Engineer: The target is peptide deformylase, with this sequence: MAIRNIRKIGDDVLRKKCKEITEITPRDLVLIKDMAETMYAADGVGLAAPQVGILKRLFVIDIRDEEGLMVFINPEILETSGSQIDDEGCLSVPGESCEVERPNYVKVRAFNEKGEQFILEAEGLLARAVLHENDHLNGVLYVDYRK

The starting design is a 94-residue minibinder: GEEDEEEEEERKRLRKEIREYLREVFRLLRELKENAEDDEDRKELARRIRKALKEIQKEFFPRFRKSHLSLGILIILLEALRFLREIVIEELEQ

Structure prediction before any mutation:
Amino acid sequence: MAIRNIRKIGDDVLRKKCKEITEITPRDLVLIKDMAETMYAADGVGLAAPQVGILKRLFVIDIRDEEGLMVFINPEILETSGSQIDDEGCLSVPGESCEVERPNYVKVRAFNEKGEQFILEAEGLLARAVLHENDHLNGVLYVDYRK
Amino acid sequence: GEEDEEEEEERKRLRKEIREYLREVFRLLRELKENAEDDEDRKELARRIRKALKEIQKEFFPRFRKSHLSLGILIILLEALRFLREIVIEELEQ
Repeated sequence: MAIRNIRKIGDDVLRKKCKEITEITPRDLVLIKDMAETMYAADGVGLAAPQVGILKRLFVIDIRDEEGLMVFINPEILETSGSQIDDEGCLSVPGESCEVERPNYVKVRAFNEKGEQFILEAEGLLARAVLHENDHLNGVLYVDYRK
Repeated sequence: GEEDEEEEEERKRLRKEIREYLREVFRLLRELKENAEDDEDRKELARRIRKALKEIQKEFFPRFRKSHLSLGILIILLEALRFLREIVIEELEQ
């Protein structure tokens, strides 16, 4: 397991669309572990693969609640509703934050690192984290909502 | 200087401790909620504590803010978590 280099705003990799993972390989499992370690070392609540230079539809989240680390492979946003406004920051945009309006609720389908499908219904901070990380997979950064 | 580095190391240590307490109290609270099936007073207490935990969680993570929390604020957050932990443990032991 290794700490990976977090790519910063200005790096073209953060603007590219990620590709689906068709089969979870041992290399993908190493990547997932490295991403989690990188997220924890930076005191983050989430990290998406393009932030470490890998264009795969994969992100990890841990808001330090009772569920612990969650792994999202090939996530699909099924439903959103409601609204919340709160500050956002990003490990790829150090030293900045701004208020971002997002749905308060999200329903997302994904696969975990064992290849098992799951559906998560989330609200508040967890919903914001899911939507924030999912944006990375499509080359969208939170600063795009600024102004 | 050296004082800035010392303060930063103490902040990192407090932040690690707060993360561990957050996870632990959330885990204990889940246990309390599961043990409260027919007890409305315990259910209400669990809901109130969960709300307090979420507020501490939101304040603690600078994930959507750029600045470091002061040592004073970190100490206050840690004390709040220790207090909530004691409440949940007392309820579980009844």

How does it sit on the target?

Analyst: It has no reliable placement. All structures and outcomes here are computed, so each change in binding is a prediction rather than a measurement.

Engineer: What does R23M+R30Y do?

Analyst: That mutant is predicted to bind worse, so the start remains the current lead. Two arginines in the binder's first helix become uncharged, but neither design has a settled pose, so contacts cannot explain the result.

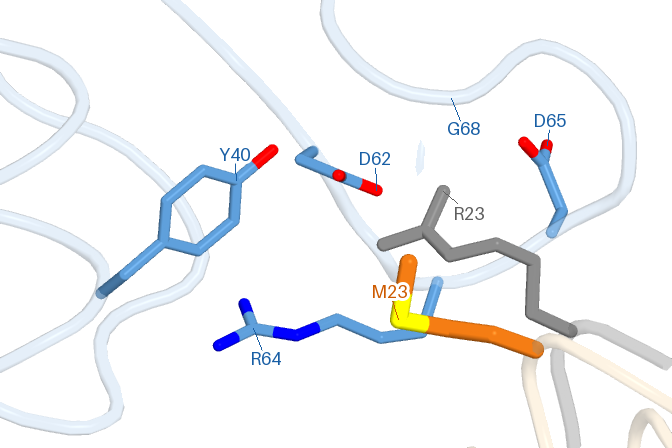
R23M near target Tyr40, Asp62 and Arg64, with the old side chain gray, the new one orange and target residues blue. Dashes in these pictures mark polar contacts in a single prediction; some don't hold up in repeat predictions, and the text doesn't count them.

Engineer: And R30K?

Analyst: Predicted affinity increases, making this the current lead. The binder now has a defined pose, with Lys30 against Glu66 in a target loop. A positive side chain suits that acidic neighbour, though charge cannot explain why lysine beats arginine.

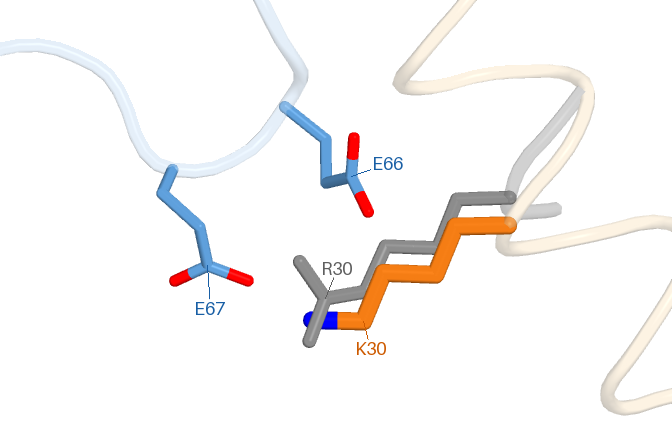
R30K beside target Glu66 and Glu67.

Engineer: What about R15I+R63L?

Analyst: The modelled interface deteriorates sharply. In the current lead, first-helix Arg15 forms a salt bridge with target Asp43, while second-helix Arg63 grazes target Asp87. Hydrophobic replacements cannot pair with those acids, which may be why the pose becomes uncertain.

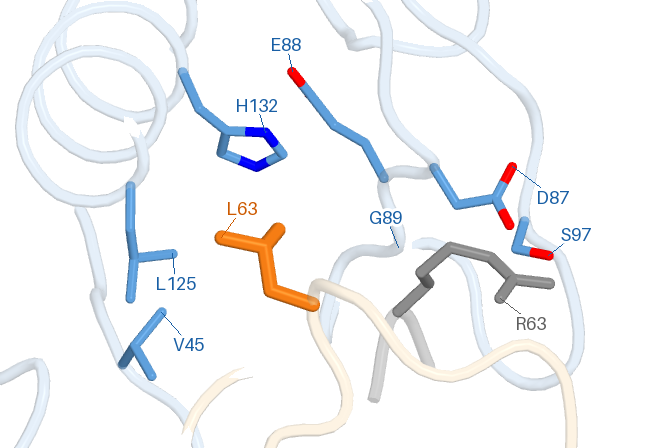
R63L with target Val45, Asp87, Glu88 and Gly89.

Engineer: How does R65A fare?

Analyst: It is predicted to bind worse. Arg65, in the binder's second helix, rests against target Leu91. Alanine probably lacks the reach to keep that contact, and the mutant has no dependable placement.

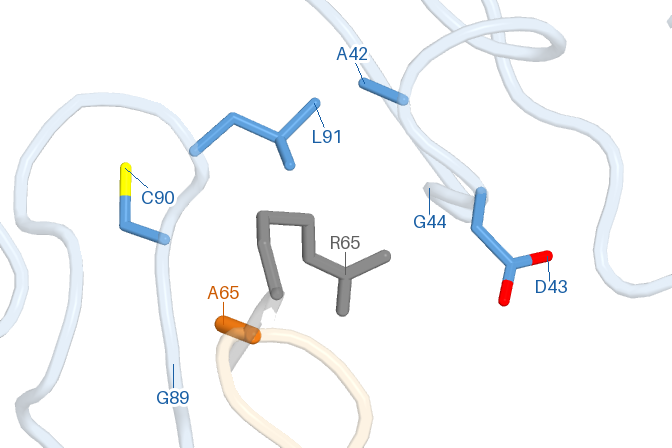
R65A with target Asp43, Cys90 and Leu91.

Engineer: What happens with F26I+F61Y+R65Q?

Analyst: Predicted affinity decreases greatly, and the pose is unresolved. Three packing residues change together: binder Phe26 lay against target Asp65 and Glu66, binder Phe61 against target Val45 and Arg64, and binder Arg65 against target Leu91. Altered shape or polarity at any of them could be responsible.

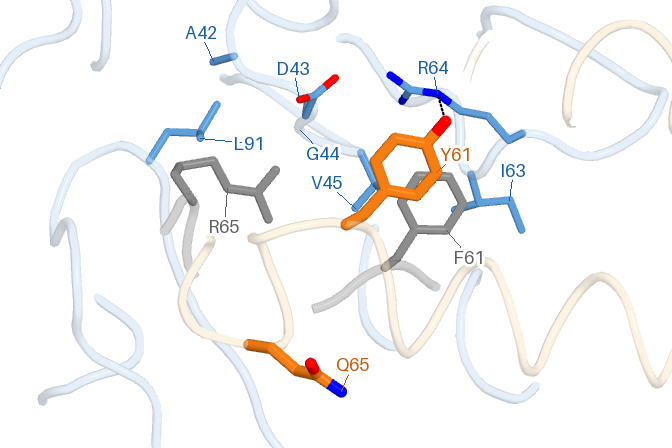
F61Y+R65Q among target Val45, Ile63, Arg64 and Leu91.

Engineer: And R27H+K30Y+R63K?

Analyst: This mutant is predicted to bind far worse, with no clear pose. Target Glu66 had binder Lys30 against it and binder Arg27 just within reach, so removing both positive charges may hurt. R63K keeps its charge but shortens the side chain that grazed target Asp87, and could also contribute.

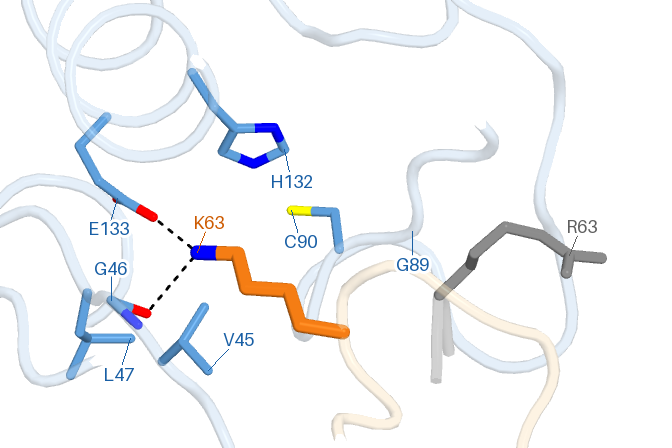
R63K with target Val45, Gly89, Cys90 and His132.

Engineer: What comes of R23K+R50S+F64V?

Analyst: Predicted affinity decreases steeply, leaving R30K as the current lead. Binder Arg23 and Arg50 made salt bridges to target Asp62 and Glu66 respectively, and binder Phe64 brushed target Gly89. Serine cannot replace a salt bridge, a plausible cause, but the mutant cannot be placed and the three effects are inseparable.

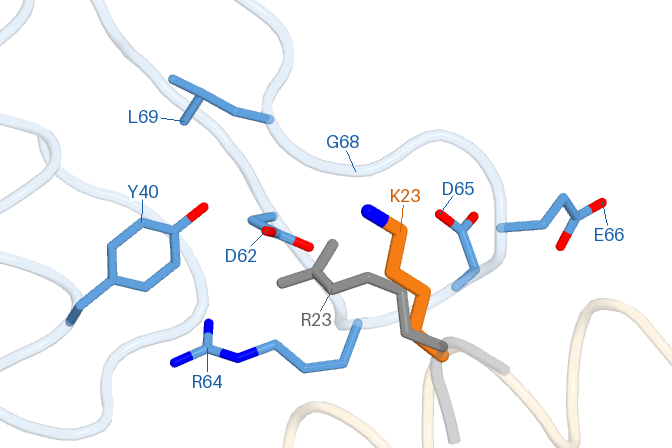
R23K near target Asp62, Arg64, Asp65 and Glu66.

Engineer: How about R19M+R27V+R65A?

Analyst: The modelled interface improves, and all three substitutions enter the current lead. In the first helix, Arg19 bridged to target Asp43 but lay near the positive target Arg64. Met19 packs against both, presumably without that repulsion. Binder Val27 rests on target Glu66, which the arginine only skimmed. Binder Ala65 trades target Leu91 for a faint touch on target Gly95. Since R65A alone was unfavourable, the gain probably depends on one or both of its companions.

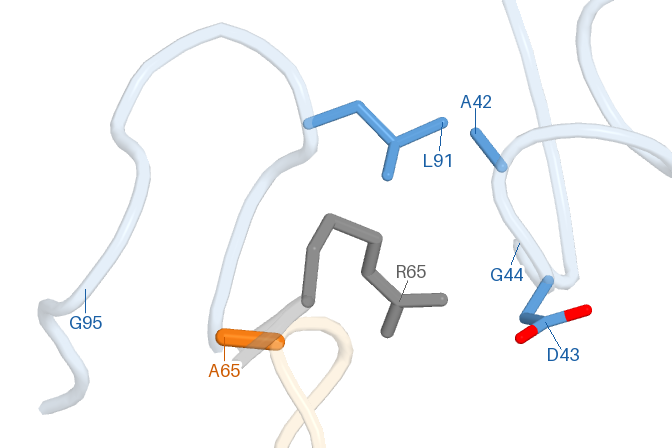
R65A with target Asp43, Leu91 and Gly95.

Engineer: What does R15K+F64A+S67F give?

Analyst: A large decrease in predicted affinity, with no trustworthy pose. In the current lead, Phe64 sits against target Val45, Gly89 and His132, packing that alanine would probably lose. Binder Arg15 only brushes target Asp43 here, and Ser67, in a binder loop, has no stable contact, but neither substitution can be ruled out.

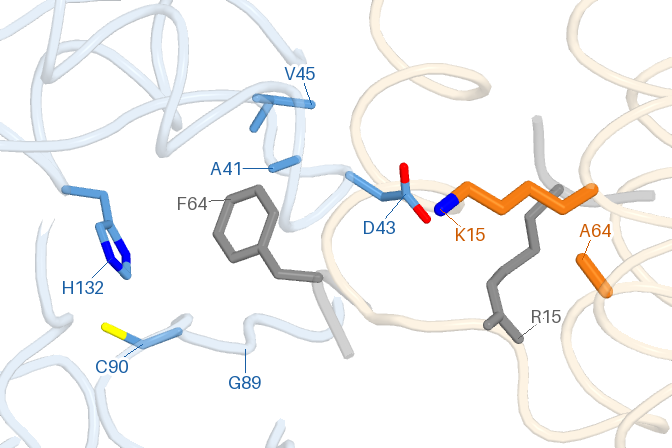
R15K+F64A laid onto the earlier design's pose, with target Asp43, Val45, Gly89 and His132.

Engineer: And R42K+P62R?

Analyst: The pair is predicted to bind better and is carried forward. Both lie in the second helix, where position 42 has no lasting target contact before or after. Binder Pro62 packed against target Asp86 and Asp87 and shared a backbone hydrogen bond with target Glu88. Arg62 instead forms a salt bridge with target Asp87, so matching this acidic strand is the likelier explanation. Binder Arg23 also gains a hydrogen bond to the backbone of target Asp65.

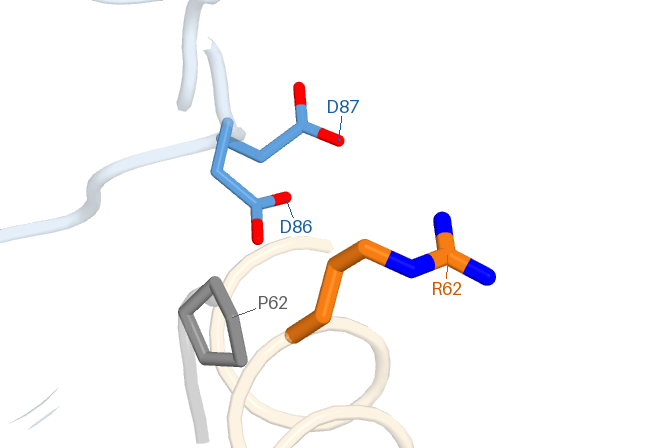
P62R beside target Asp86 and Asp87.

Engineer: What is the effect of F61L+F64G?

Analyst: The modelled interface deteriorates badly. Binder Phe61 lay against target Val45 and Arg64, whereas leucine meets target Val45, Ile63 and Leu125. Phe64 has no persistent contact in the current lead, and glycine there just reaches target Glu88 and Gly89. Binder Lys58 loses its salt bridge to target Asp86. That loss may matter, as may glycine's tendency to loosen a helix.

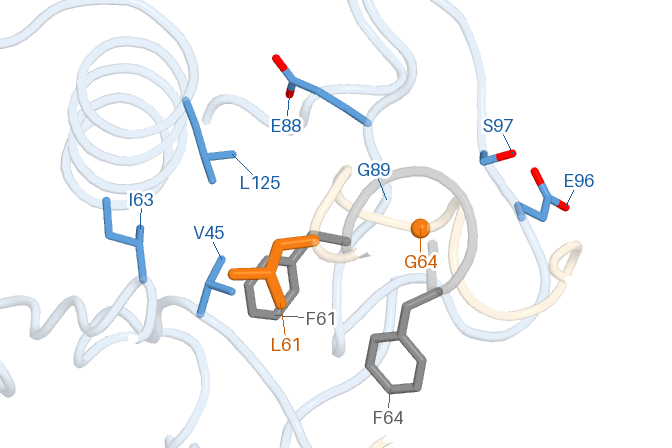
F61L+F64G among target Val45, Ile63, Glu88, Gly89 and Leu125.

Engineer: How does F26T+F64Y do?

Analyst: It is predicted to bind much worse, and its placement is uncertain. Threonine is probably too small to reproduce binder Phe26's packing against target Asp65 and Glu66, although the hydroxyl added at binder position 64 could share the blame.

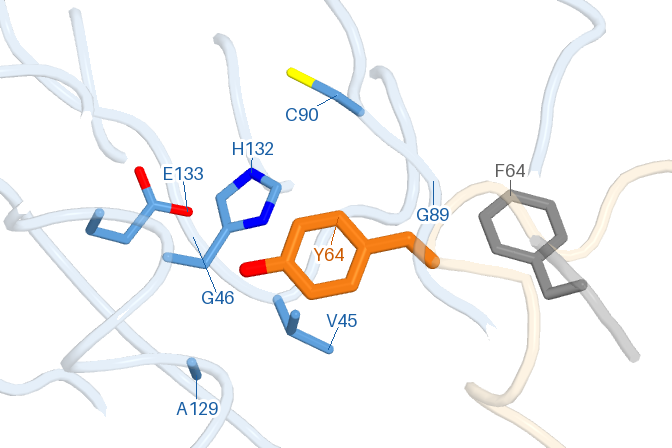
F64Y laid onto the earlier design's pose, with target Val45, Gly89, His132 and Glu133.

Engineer: And F26E by itself?

Analyst: Predicted affinity decreases sharply, with no settled pose. This isolates the first-helix position. A broad ring lying on target Asp65 and Glu66 gives way to a negative charge, which those acids would be expected to repel.

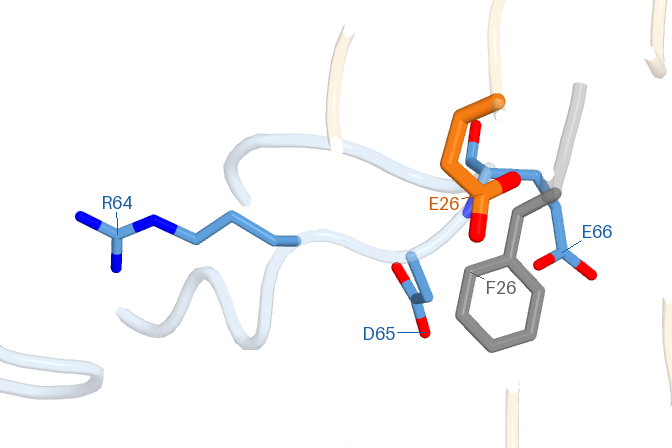
F26E near target Arg64, Asp65 and Glu66.

Engineer: What about Q57I?

Analyst: That mutant is predicted to bind far worse. Gln57, in the binder's second helix, hydrogen-bonds to the backbone of target Ile63 and leans on target Leu125. Isoleucine's side chain cannot make that bond, and its branching may fit poorly. No reliable pose remains.

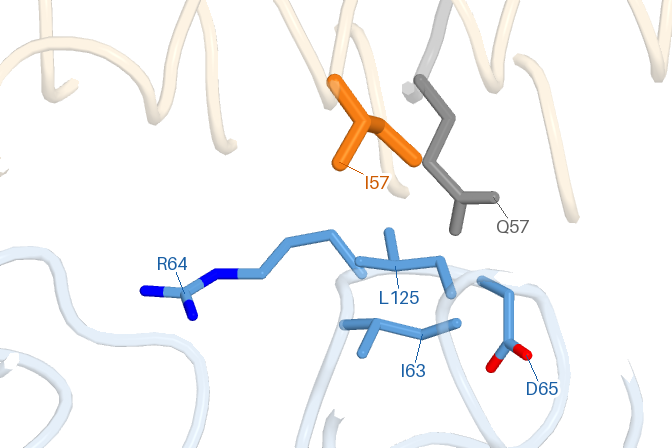
Q57I with target Ile63, Arg64, Asp65 and Leu125.

Engineer: And Q57W?

Analyst: The modelled interface again deteriorates greatly. Tryptophan keeps the hydrogen bond and packs against target Ile63 and Leu125, while binder Lys58 gains contact with that same leucine. These contacts do not explain the loss, but the pose shifts, suggesting that glutamine's slim shape matters as well as its bond.

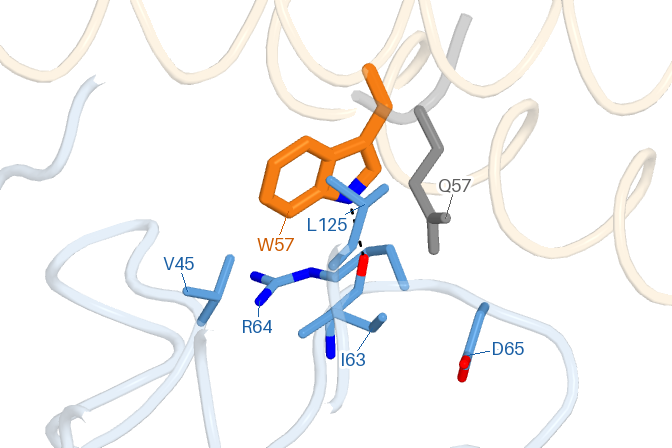
Q57W with target Val45, Ile63 and Leu125.

Engineer: What does F64L do?

Analyst: Predicted affinity increases, and the mutant becomes the current lead. Where binder Phe64 had no steady partner, leucine lightly touches target Asp43, and binder Arg62 gains packing against target Asp86. The direct contact explains little, but a smaller, helix-friendly side chain may let the second helix settle better.

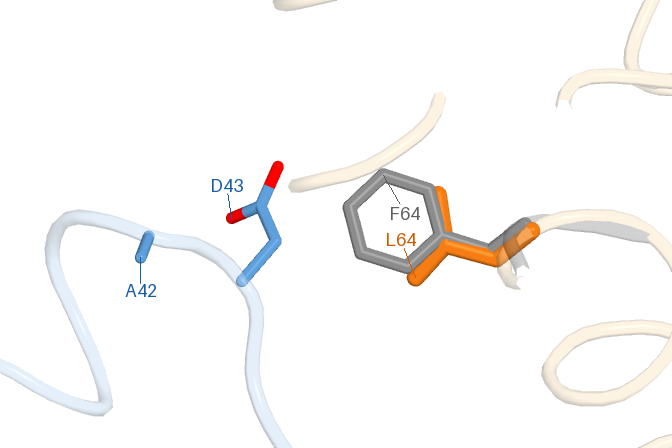
F64L beside target Ala42 and Asp43.

Engineer: Which design is best overall?

Analyst: The one carrying R19M+R27V+R30K+R42K+P62R+F64L+R65A. It has a confidently modelled interface and is predicted to bind far better than the start. Its sequence is: GEEDEEEEEERKRLRKEIMEYLREVFVLLKELKENAEDDEDKKELARRIRKALKEIQKEFFRRLAKSHLSLGILIILLEALRFLREIVIEELEQ

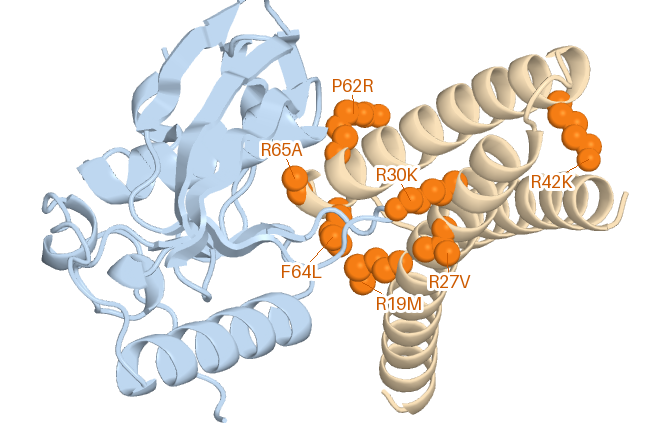
The whole final complex, with the target pale blue, the binder pale orange and side chains that differ from the start as orange spheres.

Engineer: What does this target want from a binder?

Analyst: The predictions favor positive side chains facing its acidic loops and strand. In the first helix, Arg15 and Lys16 pair with target Asp43, and binder Arg23 with target Asp62. In the second, Arg50 pairs with target Glu66, binder Lys58 with target Asp86, and binder Arg62 and Lys66 with target Asp87.

Between those charges, shape appears to count. Against the target loop from Arg64 to Glu66, the favored binder has uncharged Met19, Leu22 and Val27, aromatic Phe26, and lysine rather than arginine at 30. It also uses slim, polar Gln57 to reach the backbone of target Ile63, and lays its Phe61 on target Val45. Leucine is preferred to phenylalanine at binder position 64.

The clearest things to avoid in the binder are an acid at 26 and a branched or bulky hydrophobic residue at 57. Tyrosine at 30, very small residues at 64 and removal of Arg15 or Arg50 also look unfavourable, though that evidence comes only from combined substitutions.